Substitutions in a minibinder against RelE

The target is the addiction module toxin RelE from Bacteroidales.

Target sequence: MKATSKKDNDIRELYFSDEFVKFYDMLQDKVKAKFEHTMDVIRTEYVLSTKFVKHLENTDLYEMRVSVSTNEYRTILFAVDDDNIILSKKILLLNGFLKKSTKDYNKQIKIAERILKDFEL

Starting binder sequence: SEIMRRFAERLLERLYEEFGDDPELFEEFKRKAEGYVEQFARSGLTEEELDVLGDAIIRSFRKFRRERQ

Predicted starting complex, target first:
Amino acid sequence: MKATSKKDNDIRELYFSDEFVKFYDMLQDKVKAKFEHTMDVIRTEYVLSTKFVKHLENTDLYEMRVSVSTNEYRTILFAVDDDNIILSKKILLLNGFLKKSTKDYNKQIKIAERILKDFEL
Amino acid sequence: SEIMRRFAERLLERLYEEFGDDPELFEEFKRKAEGYVEQFARSGLTEEELDVLGDAIIRSFRKFRRERQ
């Protein structure tokens, strides 16, 4: 898993799982552009609004939020260095998906937990 | 800056009040907090942003203490 940005004023490093890369590679260019913007926000802003990142209740995970037209994309995040993502230097992007239903979302959280277990942290 | 000075003073006061009865832990948390203050001082953060970060730091330290026990 490798970081994708090298700016001097980055305060966080993003690392991509193979699952996220596969999802990302299939996105249309306009959707990729929105993902890149949101990832830059996460790399550079000390305080992250819930427009971009939200903690998932009863988990150690977060969701990155990207909206394009009527589609709501989510990526499950893990903060490596601190339970509070705004204090973490390293963040893992575990899986990405188009949000469809609450039931499907819970399945994606379980997938993310499996992906996280496969990482050596 | 004056905003960072006030932030650092308040953060130190909170650490002393909450963790000062454990001198070794207090000194460890003080060192970590000083690192955060140095980092934040370079960034031109607002008082509102610093309040959010300060609360996050205290919650992180509470969790660290709990897990150490």

Every structure and every verdict on binding here comes from prediction, not measurement.

What happens with Y36I, where the binder's Y36, in helix 2, rests against target L87? The substitution is predicted to destabilize the complex, so the starting design remains the running best. No reliable binding arrangement emerges; the shorter, branched isoleucine may fail to reach L87.

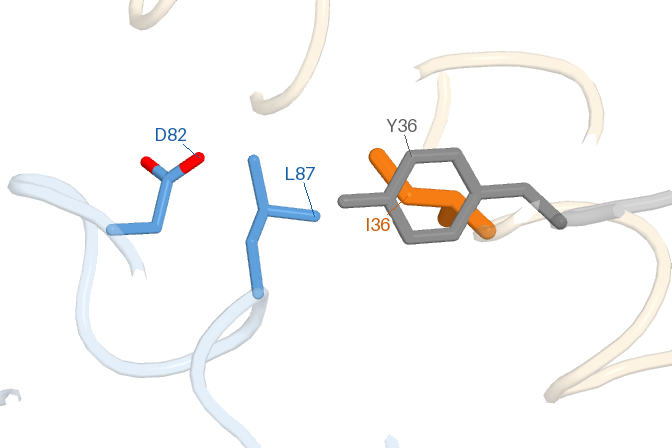
Y36I with target D82 and L87, showing the old side chain in gray, the new in orange and target residues in blue. These views use one predicted model apiece and draw its polar contacts as dashes; the text goes by what most predictions agree on, which may be fewer bonds.

How does R5L/V52R fare, given that R5 in helix 1 has no lasting target contact and V52 in helix 3 touches target V47? Predictions have the pair destabilizing the complex. The binder's placement becomes uncertain. Arginine may suit the nonpolar V47 poorly, though neither substitution is tested alone.

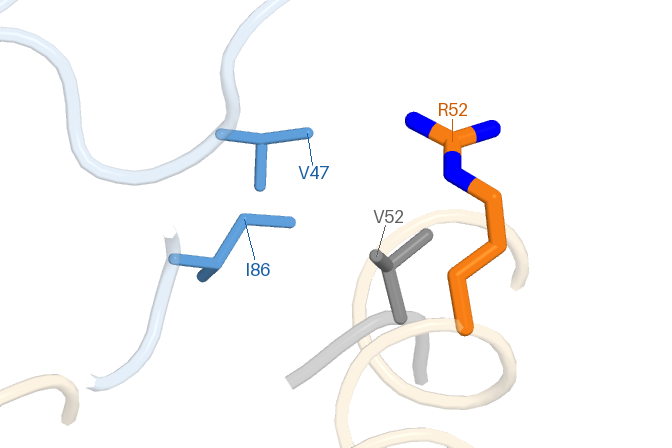
V52R with target V47 and I86.

I57 in helix 3 lies against target L87, so what does I57M do? It is predicted to destabilize the complex, and its contacts are unresolved. Methionine is also hydrophobic, but its flexible chain may fit L87 less snugly.

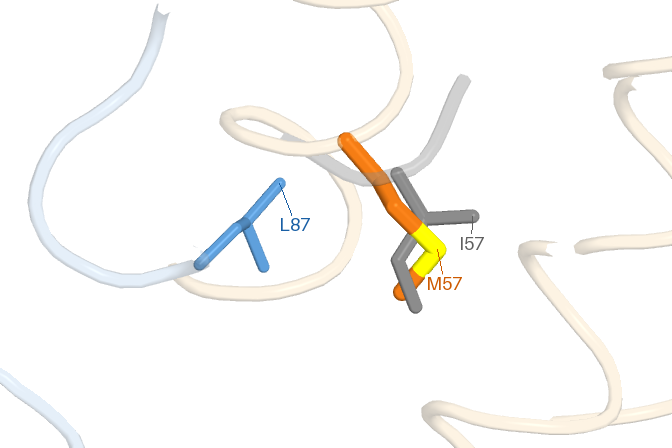
I57M with target L87.

In helix 3, L53 touches target Y46, V47 and I86, while A56 touches target I86 and L87. What follows from L53D/A56L? The modelled complex is destabilized, with no clear placement for the binder. Burying aspartate among nonpolar groups could be costly, and leucine could crowd the alanine's space.

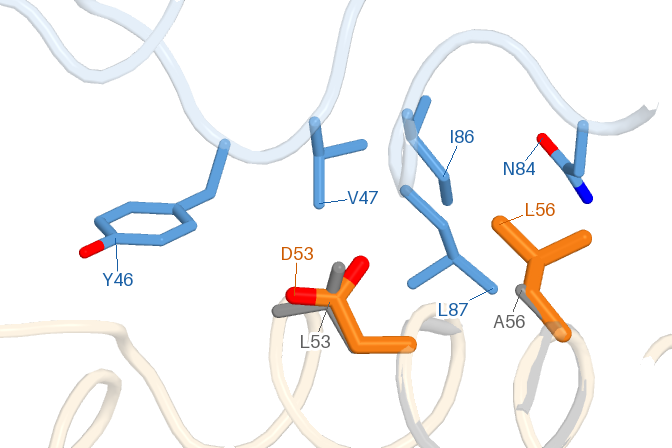
L53D/A56L laid onto the earlier design's pose, with target Y46, V47, I86 and L87.

What about L53F/A56L, at those same contacts? This design is predicted to destabilize the complex severely, again without a dependable arrangement. Both designs share A56L, so phenylalanine appears even less welcome than aspartate beside it, perhaps because two enlarged side chains overfill the patch.

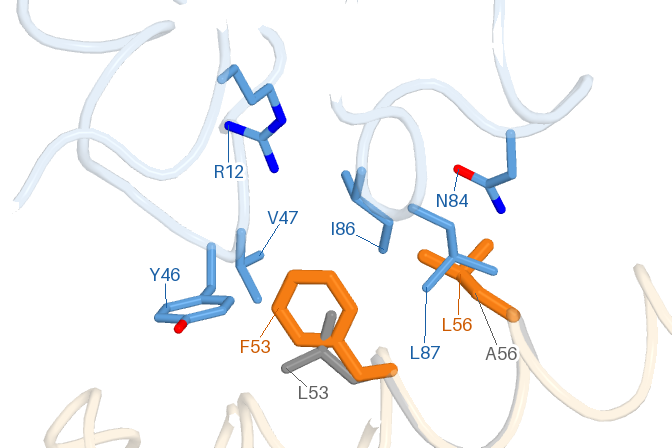
L53F/A56L laid onto the earlier design's pose, with target Y46, V47, I86 and L87.

E67, late in helix 3, sits near the similarly charged target D83. What is the effect of E67R? It is predicted to stabilize the complex, and this design becomes the running best. R67 forms a salt bridge with D83, so the gain likely comes from turning repulsion into attraction.

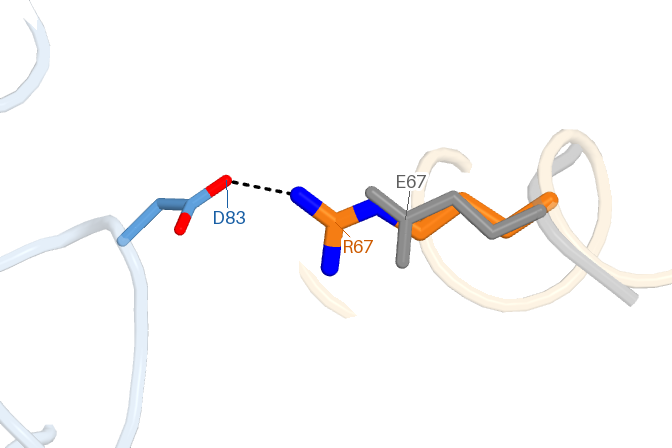
E67R with target D83.

With R67 carried forward, how does E49Y do, where E49 in helix 3 leans on target V47? A large destabilization is predicted. The new contacts cannot be assigned, but a rigid ring may not fit where a slender, flexible side chain did.

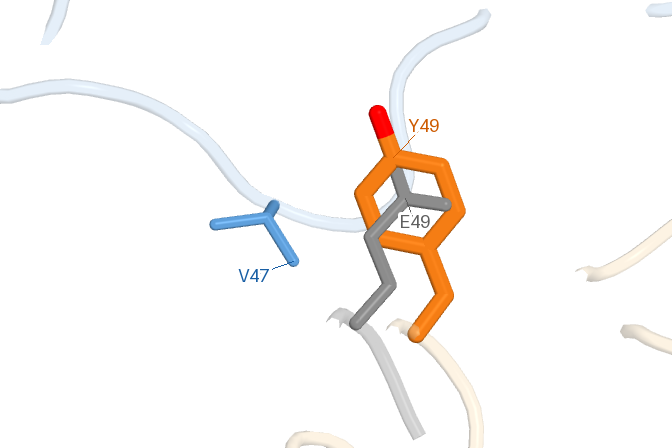
E49Y with target V47.

What does V52E do to a design whose V52 touches target V47? It is predicted to destabilize the complex strongly, leaving the binding geometry uncertain. Glutamate probably sacrifices a nonpolar contact and puts a charge where water is scarce.

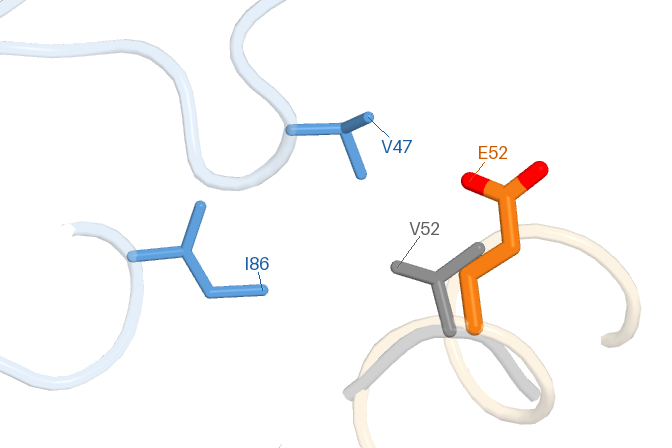
V52E with target V47 and I86.

And V52M, at the same contact with target V47? Here too the computed complex is greatly destabilized and has no trustworthy arrangement. Methionine is uncharged, so charge cannot be the whole explanation. Arginine, glutamate and methionine are all longer than valine, which suggests limited room.

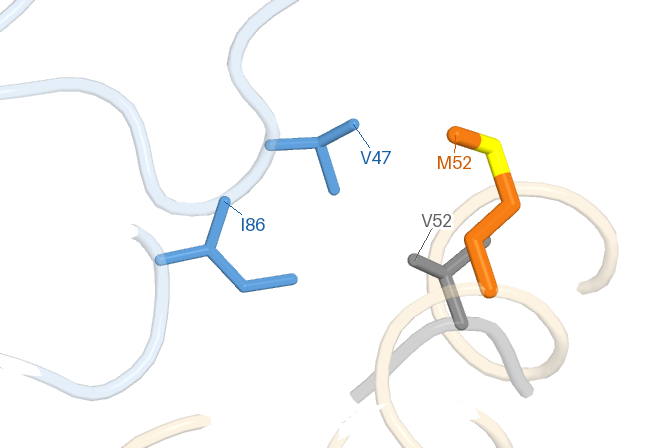
V52M with target V47 and I86.

The binder's loop residues S43 and L45 both touch target Y46, and S43 also hydrogen bonds to it. How does S43R/L45V compare with the running best? It is predicted to destabilize the complex. R43 touches target N9, T44 and Y46 and hydrogen bonds to the T44 backbone, while V45 still meets Y46. However, Y46 loses both the serine's hydrogen bond and its contact with binder Q39, losses that may outweigh the additions.

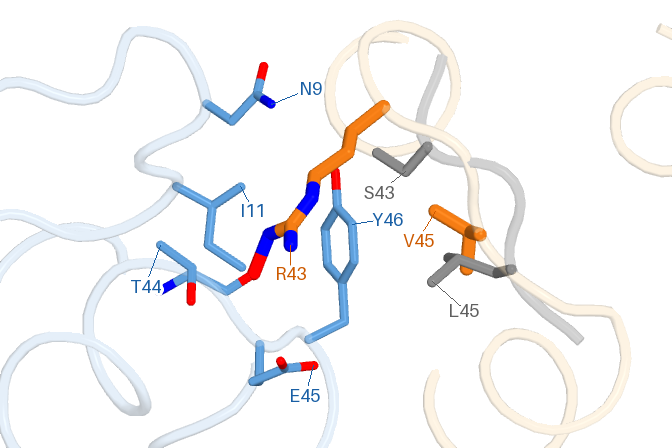
S43R/L45V with target N9, T44 and Y46.

What if S43F alone replaces that serine at target Y46? The prediction is a sharply destabilized complex with no settled geometry. Phenylalanine cannot supply the serine's hydrogen bond, and its bulk may keep the loop away from Y46.

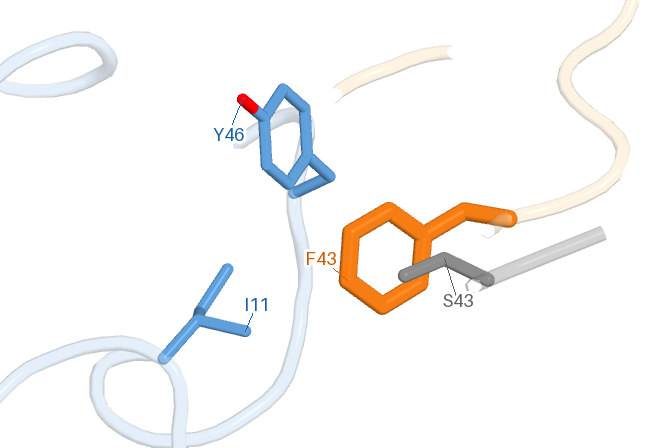
S43F with target I11 and Y46.

L45 touches target Y46, and K63 in helix 3 lies against target D83 and forms a salt bridge with it. What comes of L45V/K63R? Although both substitutions are conservative, they are predicted to destabilize the complex greatly. No reliable contacts are available to explain this, and neither can be blamed alone.

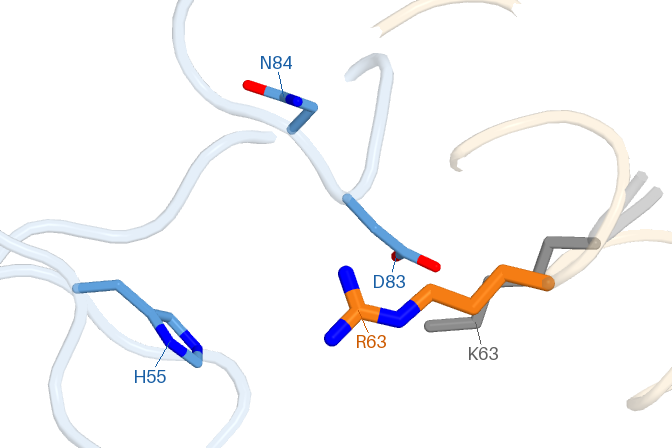
K63R with target H55, D83 and N84.

In helix 3, E49 touches target V47, while R59 has no consistent partner. How does E49K/R59D turn out? It is predicted to stabilize the complex greatly and becomes the running best. K49 keeps the V47 contact, and D59 gains a hydrogen bond to target N84, although binder L53 loses contact with target I86 and binder K63 loses its salt bridge to target D83. The new bond may help, as may a positive charge near target E45, but the two effects cannot be separated.

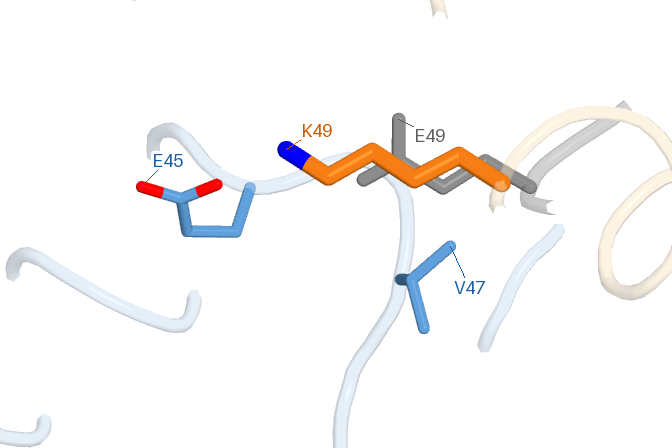
E49K with target E45 and V47.

With K49 and D59 retained, what does Q39E/S43T do, where Q39 in helix 2 touches target Y46 and S43 both touches it and hydrogen bonds to it? The pair is predicted to stabilize the complex and joins the running best. E39 hydrogen bonds to Y46 and forms a salt bridge with target K89, while T43 stays against Y46 without the serine's bond. Plausibly, glutamate takes over the polar role while the small threonine preserves the fit.

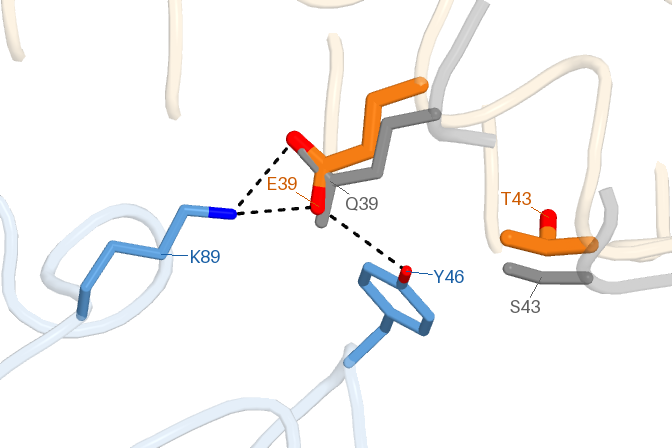
Q39E/S43T with target Y46 and K89.

K49 touches target V47, and R67 lies against target D83 in a salt bridge. What results from K49V/R67H? Strong destabilization of the complex is predicted. V49 still touches V47, and H67 hydrogen bonds to D83. Trading the salt bridge for a bond from mostly neutral histidine is a likely cost, though valine's low helix propensity may contribute.

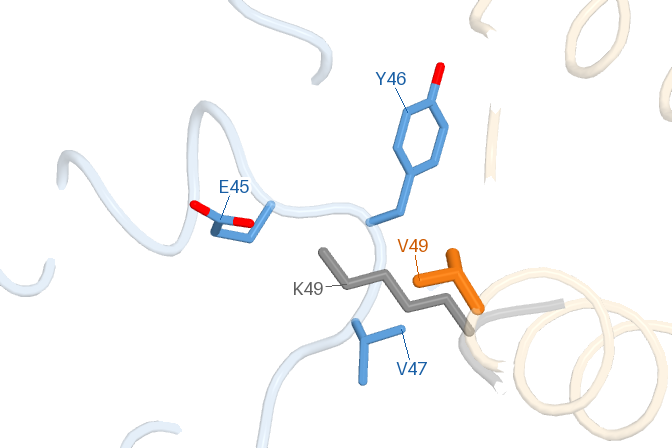
K49V with target E45, Y46 and V47.

How does K49E/A56F fare, changing the lysine at target V47 and the alanine at target I86 and L87? It is predicted to destabilize the complex heavily, and the binder cannot be placed with confidence. Phenylalanine may be too large at 56, as leucine may have been, but restoring the negative charge at 49 could also matter.

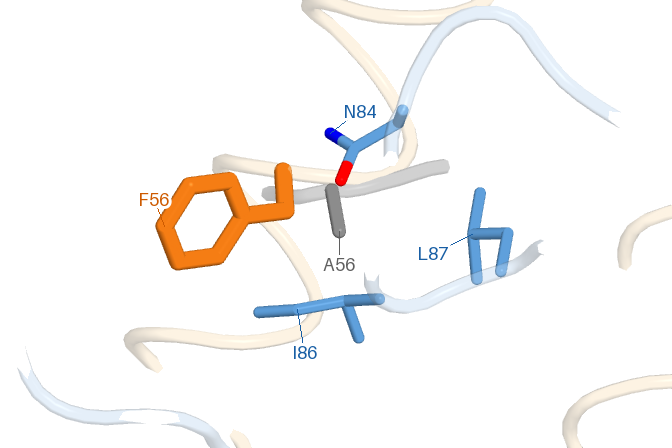
A56F with target N84, I86 and L87.

L12 in helix 1 makes no persistent target contact, and K49 touches target V47. What does L12R/K49Q change? Predicted stability stays about the same, and the running best stands. R12 finds no regular partner, while Q49 keeps the V47 contact. Unless the substitutions offset each other, position 49 seems not to require a positive charge.

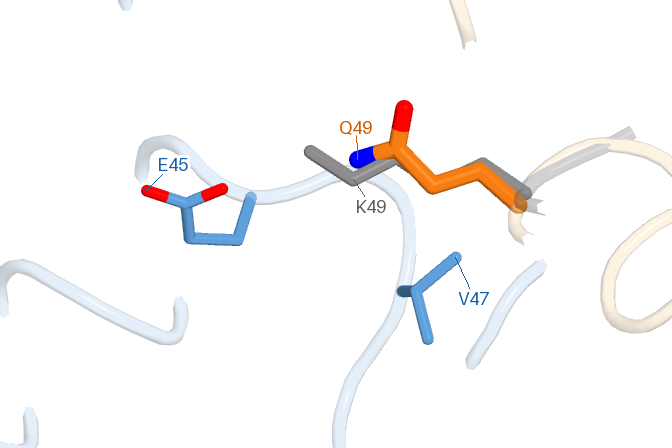
K49Q with target E45 and V47.

The best design overall carries Q39E/S43T/E49K/R59D/E67R. Its interface is modelled with confidence, and its complex is predicted to be far more stable than the starting design's.

Final binder sequence: SEIMRRFAERLLERLYEEFGDDPELFEEFKRKAEGYVEEFARTGLTEEKLDVLGDAIIDSFRKFRRRRQ

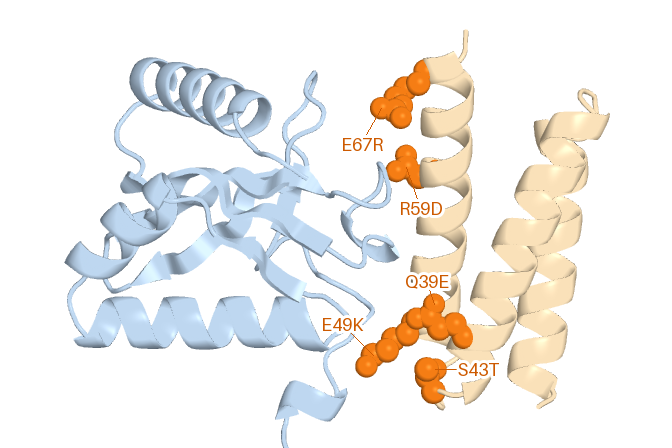
The whole final complex, with the target in pale blue, the binder in pale orange and side chains that differ from the start as orange spheres.

The predictions favor a closely fitted hydrophobic center. Binder F40, L45 and L53 cover target Y46, binder V52 meets target V47, and binder Y36, A56 and I57 gather around target L87, with A56 also touching target I86. Keep the aromatic ring at 36, compact branched side chains at 52 and 57, and probably a small residue at 56. Every design that adds bulk or charge at 52, 53 or 56 is predicted to bind less well, and even hydrophobic swaps at 36 and 57 are disfavored.

Around that center, the predictions favor complementary polar groups: an acid at binder 39 for target Y46 and K89, aspartate at 59 for target N84, serine at 60 for target D82, and lysine at 63 with arginine at 67 for target D83. Of these, only the benefit of R67 is isolated by a single substitution. Binder position 43 appears to suit a small hydroxyl-bearing residue, and 49 a flexible lysine or glutamine. Avoid aromatic rings at those two positions, and an acid at 67.